User: The target is an allophanate hydrolase C-terminal domain-containing protein: MFQLAVAGAHLTGLPLNYQLTELGAKLVKTVRTAPVYKMYSLGPKPALIRQPEGTPGGSLELELWEMPIEKVGFFLRDGVKEPLGIGDVLLEEGSVVKGFIGEAYAVAAAPDITHHGGWRAYLAASQK

My starting design is a 66-residue minibinder: HHHHHESGSRRRLRAMIEYMIEMLEYILRELQEMLAESGGEEDDELMMMMQMVYVMIMMLKELLAQ

Folding the sequences together gives this model.
């Protein structure tokens, strides 16, 4: 099994969650990042950006999913597109998991939505 | 469950909200199928619409919990 943290469009109930469930992935739990991240809105999905060492950020809500290791290649091919990628994400309790991260160029003009604490909270606040 | 005594009018309102949620969930499934047919992330407008429907469902479920 391969563990993957998702932050936005792949969350339960959101538009790309089917890309996980179609590959037999299962939700493990909700987790939060260590307080060293910023989150930006790209419109239909967020970008999670690790802050430089010593620079504070926020703690963002994620879902931790697990998927059959043999399906990871299909997910990377079909579910991970520019300007997002997969990298190491530091969790609040100190562990590291693979998760969605954003390219720095994509957030230069994007709204900083870190203070909402997660993509779901941002969506609820912005579309009222 | 945690609700107090409900009048017949309030029961009707709750049933109407439950029906609206069911209709929105059906719409969300249809939008999901359209997104999958288009190859996923390439349809920003469709994804934004699905996000709006998702938030509407969340808000209605919150009303039922009151």

Where do they meet?

Advisor: All structures and outcomes here are computed, and none is measured. The binder's two helices and connecting loop cover the target's loops around P15, P44 and K81, plus helical residues Y18, R120, L123 and Q127. Each variant is compared with the reference, the best design so far.

User: What does Y54V do in the binder's second helix?

Advisor: Predicted affinity is higher. The tyrosine packs on the target's G13 and L14 and hydrogen-bonds to R120; valine instead rests against L14 and P15, a nonpolar patch that plausibly suits it. The pose shifts, and binder D43 gains a salt bridge to target K81. This becomes the reference.

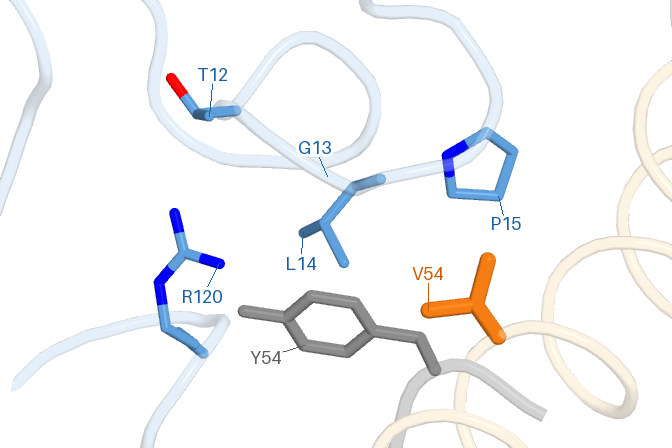
Y54V near target G13, L14, P15 and R120, with the old side chain gray, the new orange and the target blue. Only one of the repeated predictions is pictured each time, with dashes for its possible hydrogen bonds; only those that persist from model to model count as bonds in the text.

User: And L35K, A36L and M50G together?

Advisor: The variant ranks far lower, with no reliable placement. Glycine removes the side chain covering target P15 and may weaken the second helix, but the replacements cannot be judged separately.

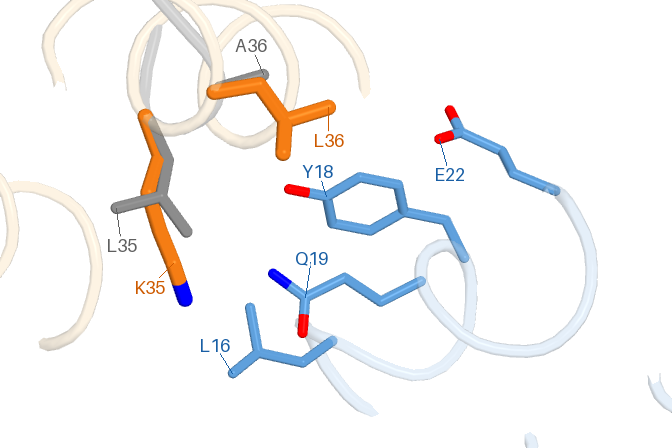
L35K and A36L, overlaid on the earlier pose, near target L16, Y18 and E22.

User: How about Q32S, Q51M and M59I?

Advisor: Predicted affinity is far lower, and the binding mode is uncertain. In the reference, Q32 and Q51 hydrogen-bond to the target backbone at P15 and G43, respectively. Serine may be too short for that, and methionine lacks the amide.

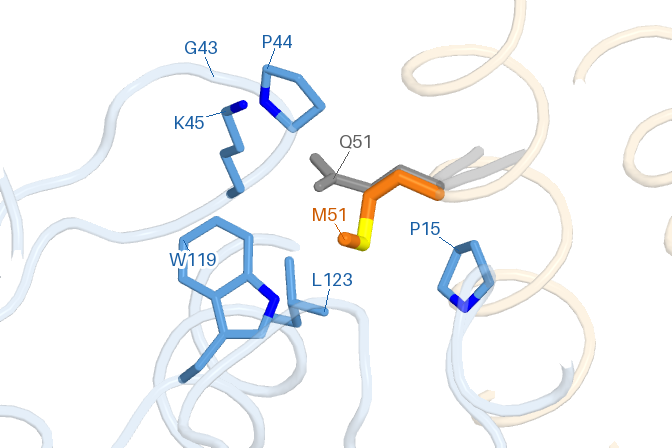
Q51M, overlaid on the earlier pose, near target G43, P44 and L123.

User: What about M58I, in the second helix?

Advisor: It ranks lower. Neither side chain touches the target consistently, so contacts don't explain the drop.

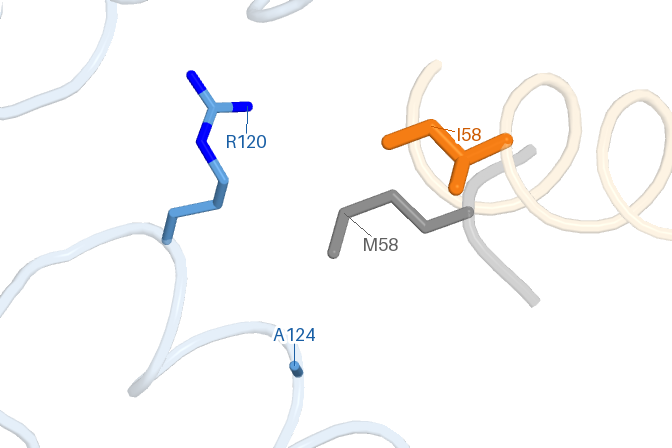
M58I near target R120 and A124.

User: Suppose I combine L24N, L28M and M59N.

Advisor: That ranks far lower. M28 reaches target P15, while N59 loses most of methionine's contact with Q127. Position 24 stays off the interface, but asparagine there might destabilize the binder's first helix.

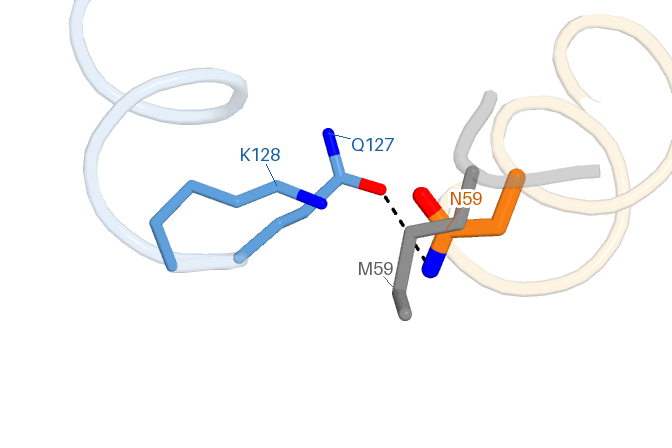
M59N near target Q127 and K128.

User: And Q32M, L35K and D43E?

Advisor: Predicted affinity is much lower, with no trustworthy pose. Methionine cannot keep Q32's hydrogen bond to target P15, and lysine puts charge near L16 and Y18. Either could contribute, as could lengthening the loop residue that pairs with K81.

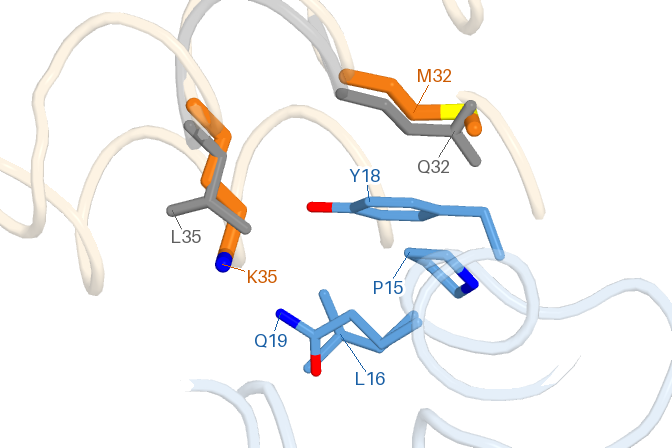
Q32M and L35K near target P15, L16 and Y18.

User: What happens with M50I?

Advisor: It ranks lower. Isoleucine still packs against target P15, but the binder shifts: its Q32 loses P15 and Y18, and its D43 loses K81, despite new packing elsewhere. Flexible methionine may fit better than a branched side chain.

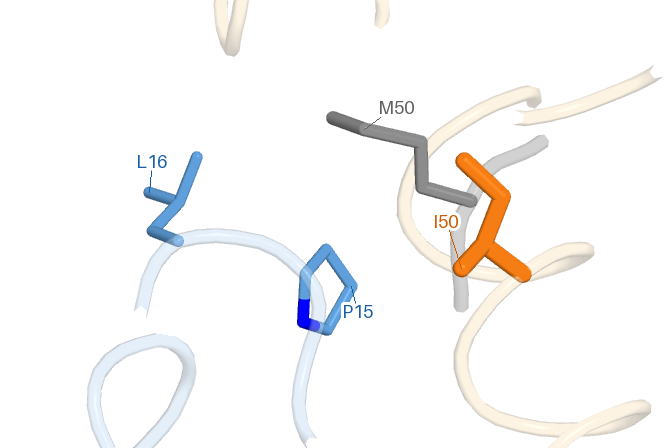
M50I beside target P15 and L16.

User: And V55A, along the same helix?

Advisor: Predicted affinity is lower. Valine rests on target Q127, which alanine only grazes, and binder V54 loses target L14. The reduced packing probably accounts for it.

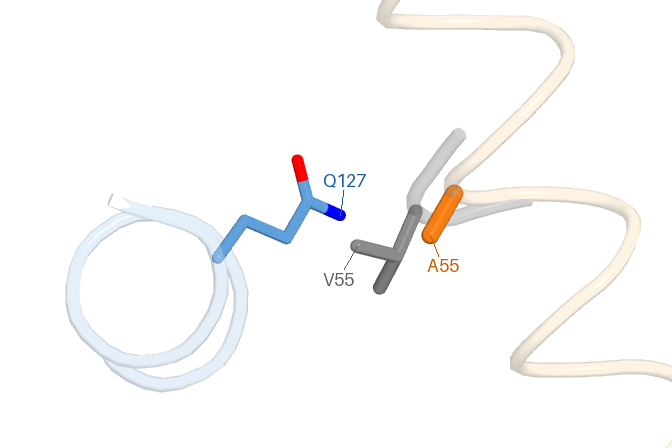
V55A beside target Q127.

User: How does M50W fare?

Advisor: It ranks much lower. Tryptophan covers target L14 and P15 and hydrogen-bonds to the G13 backbone, yet the binder's Q32 and D43 lose their partners, as with isoleucine. Local gains seem to cost contacts farther away.

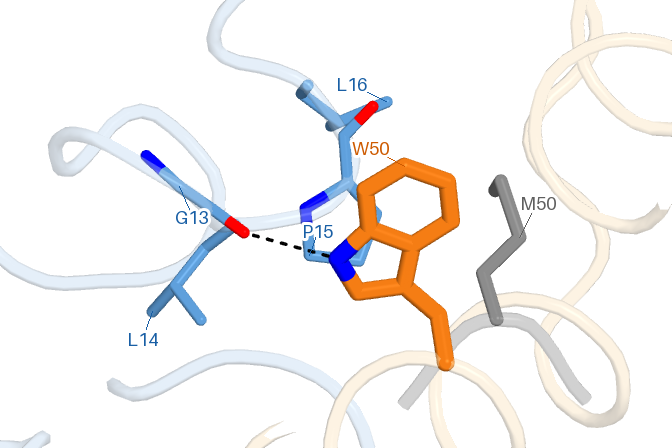
M50W beside target G13, L14 and P15.

User: What of A36I, M48F and V55H?

Advisor: Predicted affinity is far lower, and no dependable pose emerges. All enlarge or stiffen side chains. Rings might crowd target G43 and P44, where M48 lies, or Q127, where V55 lies, but the cause is unresolved.

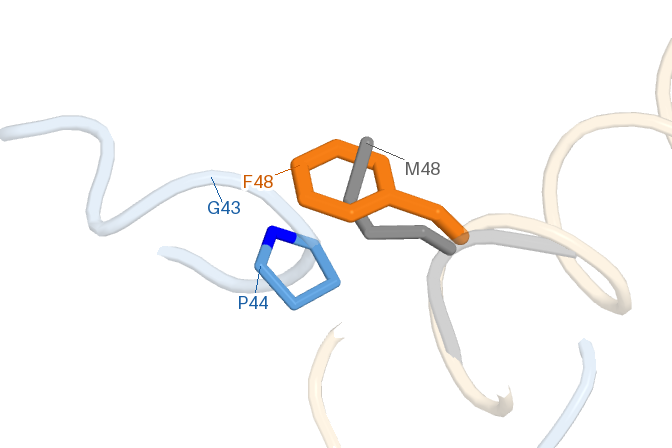
M48F beside target G43 and P44.

User: And M59E?

Advisor: Predicted affinity is essentially unchanged, so the reference stays. Glutamate packs against target Q127 as methionine does, suggesting that this spot tolerates charge.

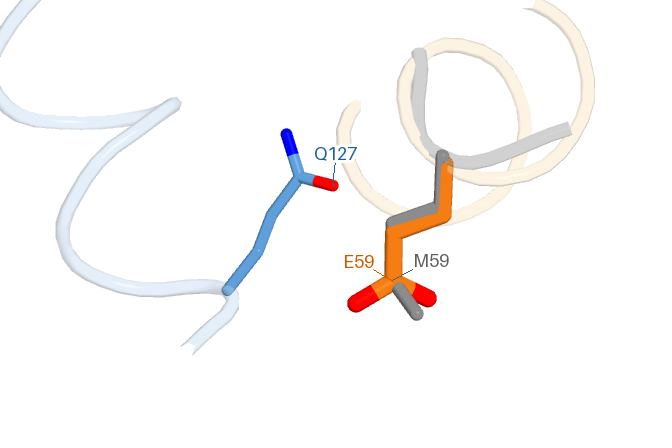
M59E beside target Q127.

User: What about Q32L, L35A and Q51R?

Advisor: The variant ranks far lower and cannot be placed with confidence. It removes the glutamines that bond to the target backbone and brings a long, charged side chain near target L123. Their separate effects are unknown.

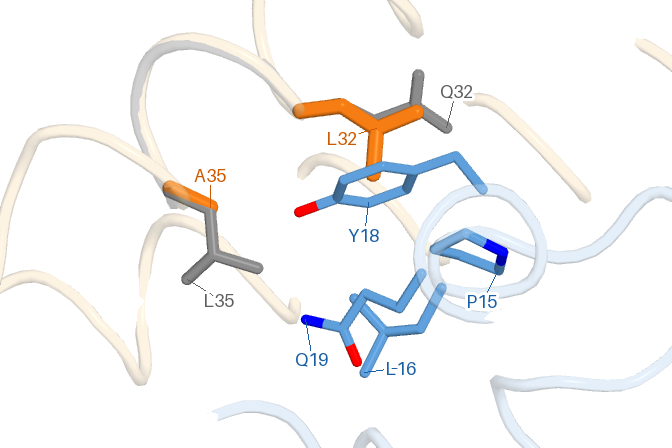
Q32L and L35A, overlaid on the earlier pose, near target P15, L16 and Y18.

User: What does A36R do in the first helix?

Advisor: It ranks higher. Alanine makes no lasting contact, whereas arginine reaches the target's E22 and forms a salt bridge. That pairing apparently outweighs losing the bridge from binder D43 to target K81. The reference now carries Y54V and A36R.

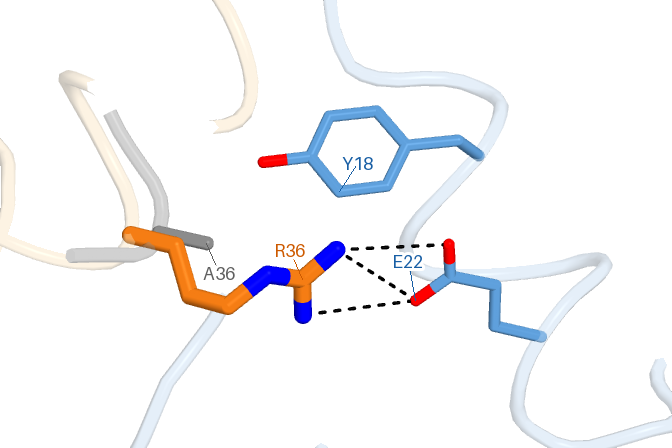
A36R near target Y18 and E22.

User: And V55G, M58I and M59N together?

Advisor: The ranking is about level, so the reference stands. Glycine gives up valine's packing on target Q127, I58 meets R120 and A124, and N59 hydrogen-bonds to the A124 backbone while touching K128. Binder V54 loses target P15. Gains and losses may cancel.

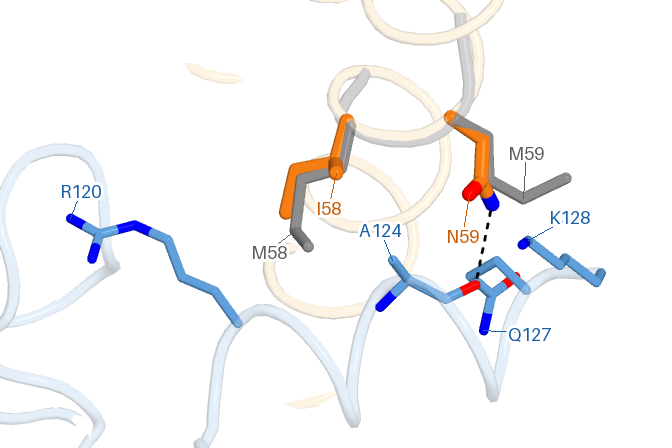
M59N and M58I near target R120, A124, Q127 and K128, with the old binder overlaid on the new pose.

User: How about E41Y, D44E and Q51M?

Advisor: Predicted affinity is lower. Loop position 41 stays clear of the target, and position 44 loses its faint contact with target P44. M51 packs against A9, P15, W119 and L123 but forfeits the hydrogen bond to G43, hinting that a polar anchor is worth more here.

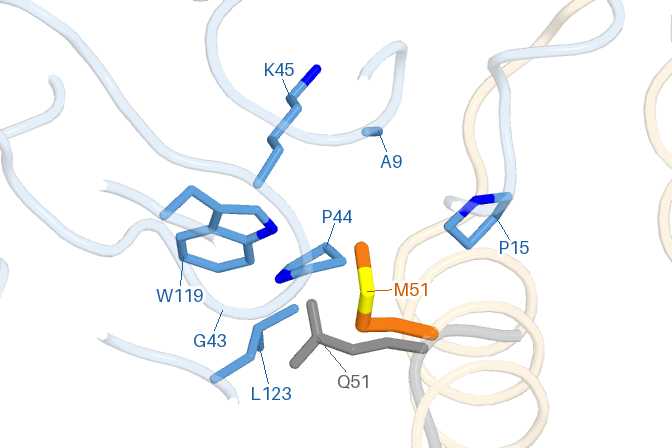
Q51M among target A9, P15, G43, W119 and L123.

User: What does M58I alone do on this reference?

Advisor: Again it ranks lower. Methionine only brushes target A124, and isoleucine loses even that. So small a change explains little; isoleucine's weaker preference for helices may matter.

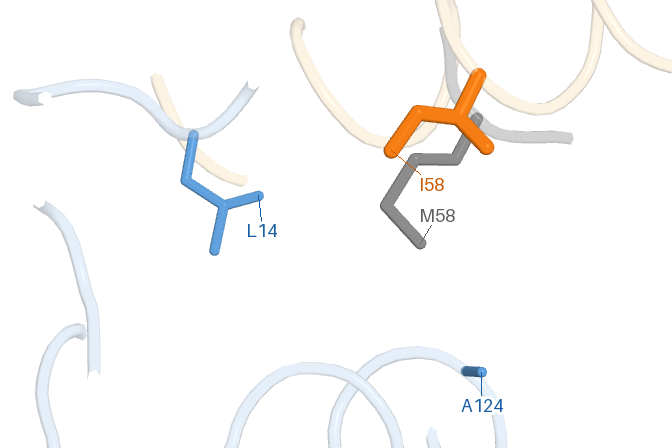
M58I near target L14 and A124.

User: And V54N?

Advisor: Predicted affinity is far lower. Asparagine keeps target P15 and hydrogen-bonds to the G13 backbone, but loses L14. With tyrosine also ranking below valine, this position seems to favor compact, nonpolar packing.

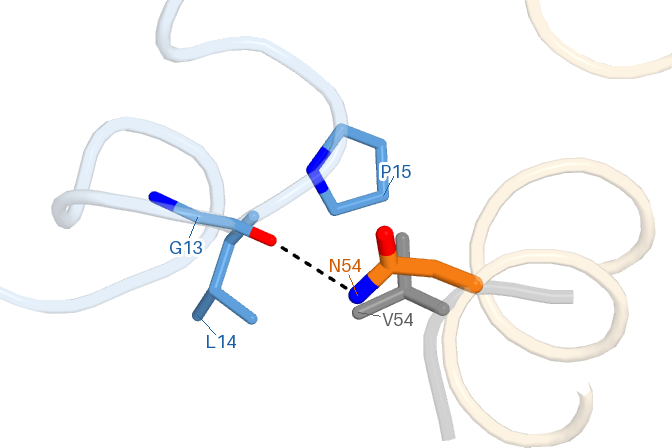
V54N beside target G13, L14 and P15.

User: What about Q51N, V55G and M59N?

Advisor: This ranks higher and becomes the reference. The shorter amide at 51 moves its backbone hydrogen bond from target G43 to P44 and keeps L123. Glycine sheds most of the packing on Q127, but may let the helix approach so that N59 bonds to the A124 backbone and packs on K128. The earlier variant with V55G and M59N had M58I instead of Q51N and only tied, so the difference could come from adding N51, retaining M58, or both.

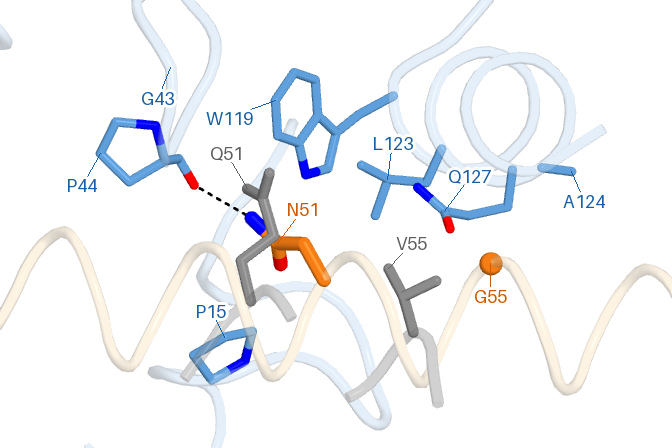
Q51N and V55G near target G43, P44, L123, A124 and Q127.

User: And M47Y, G55W and M56L?

Advisor: Predicted affinity is much lower, with no credible pose. In the reference, M47 nestles against target P15, L16 and P44, G55 lies by L123 and A124, and M56 touches Q127. Bulky rings may not fit, though no replacement is isolated.

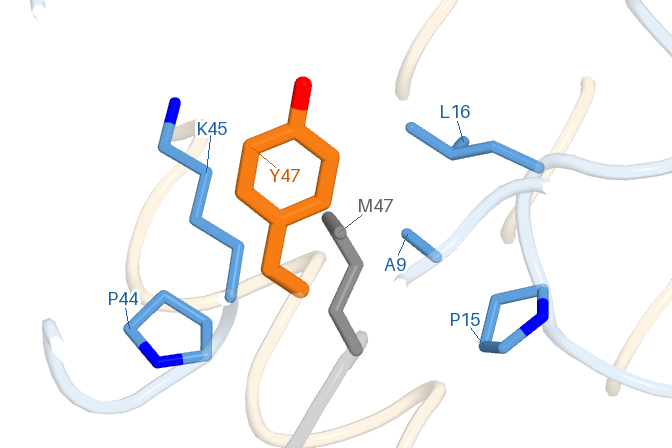
M47Y near target P15, L16 and P44.

User: Which design is best overall?

Advisor: The one carrying A36R, Q51N, Y54V, V55G and M59N, which ranks far higher than the start and has a confidently predicted interface: HHHHHESGSRRRLRAMIEYMIEMLEYILRELQEMLRESGGEEDDELMMMMNMVVGMIMNLKELLAQ

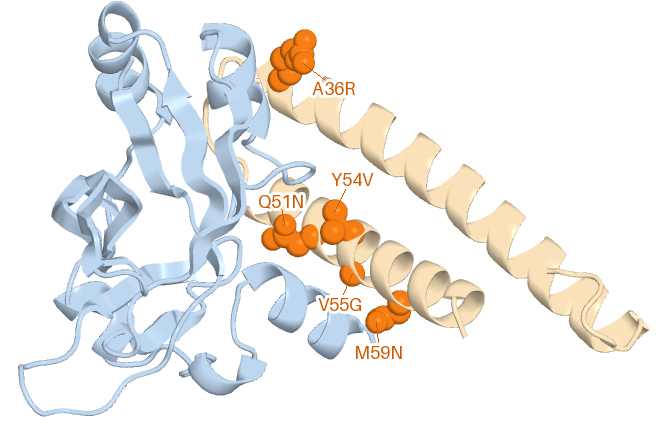
The final complex, with the target pale blue, the binder pale orange and side chains differing from the start as orange spheres.

User: So what does this target want from a binder?

Advisor: The predictions favor nonpolar cover for the target's L14, P15, L16 and P44, supplied by binder L35, M47, M48, M50 and V54. The evidence is clearest for compact valine at 54 and flexible methionine at 50. Methionine is also preferred at 58, beside target R120 and A124.

Around that patch, they favor arginine at 36 to pair with target E22, and amides at 32, 51 and 59 that bond to the target backbone at P15, P44 and A124. The asparagines at 51 and 59 are supported only in combination with glycine at 55, and Q32 is never replaced alone. In the binder's loop, E42 pairs with target K45.

The predictions disfavor tryptophan or isoleucine at 50, tyrosine or asparagine at 54, isoleucine at 58 and alanine alone at 55. Combinations that remove the amide at 32 or 51, or put rings at 47, 48 or 55, also rank lower. An added contact is worth judging by what the rest of the interface loses.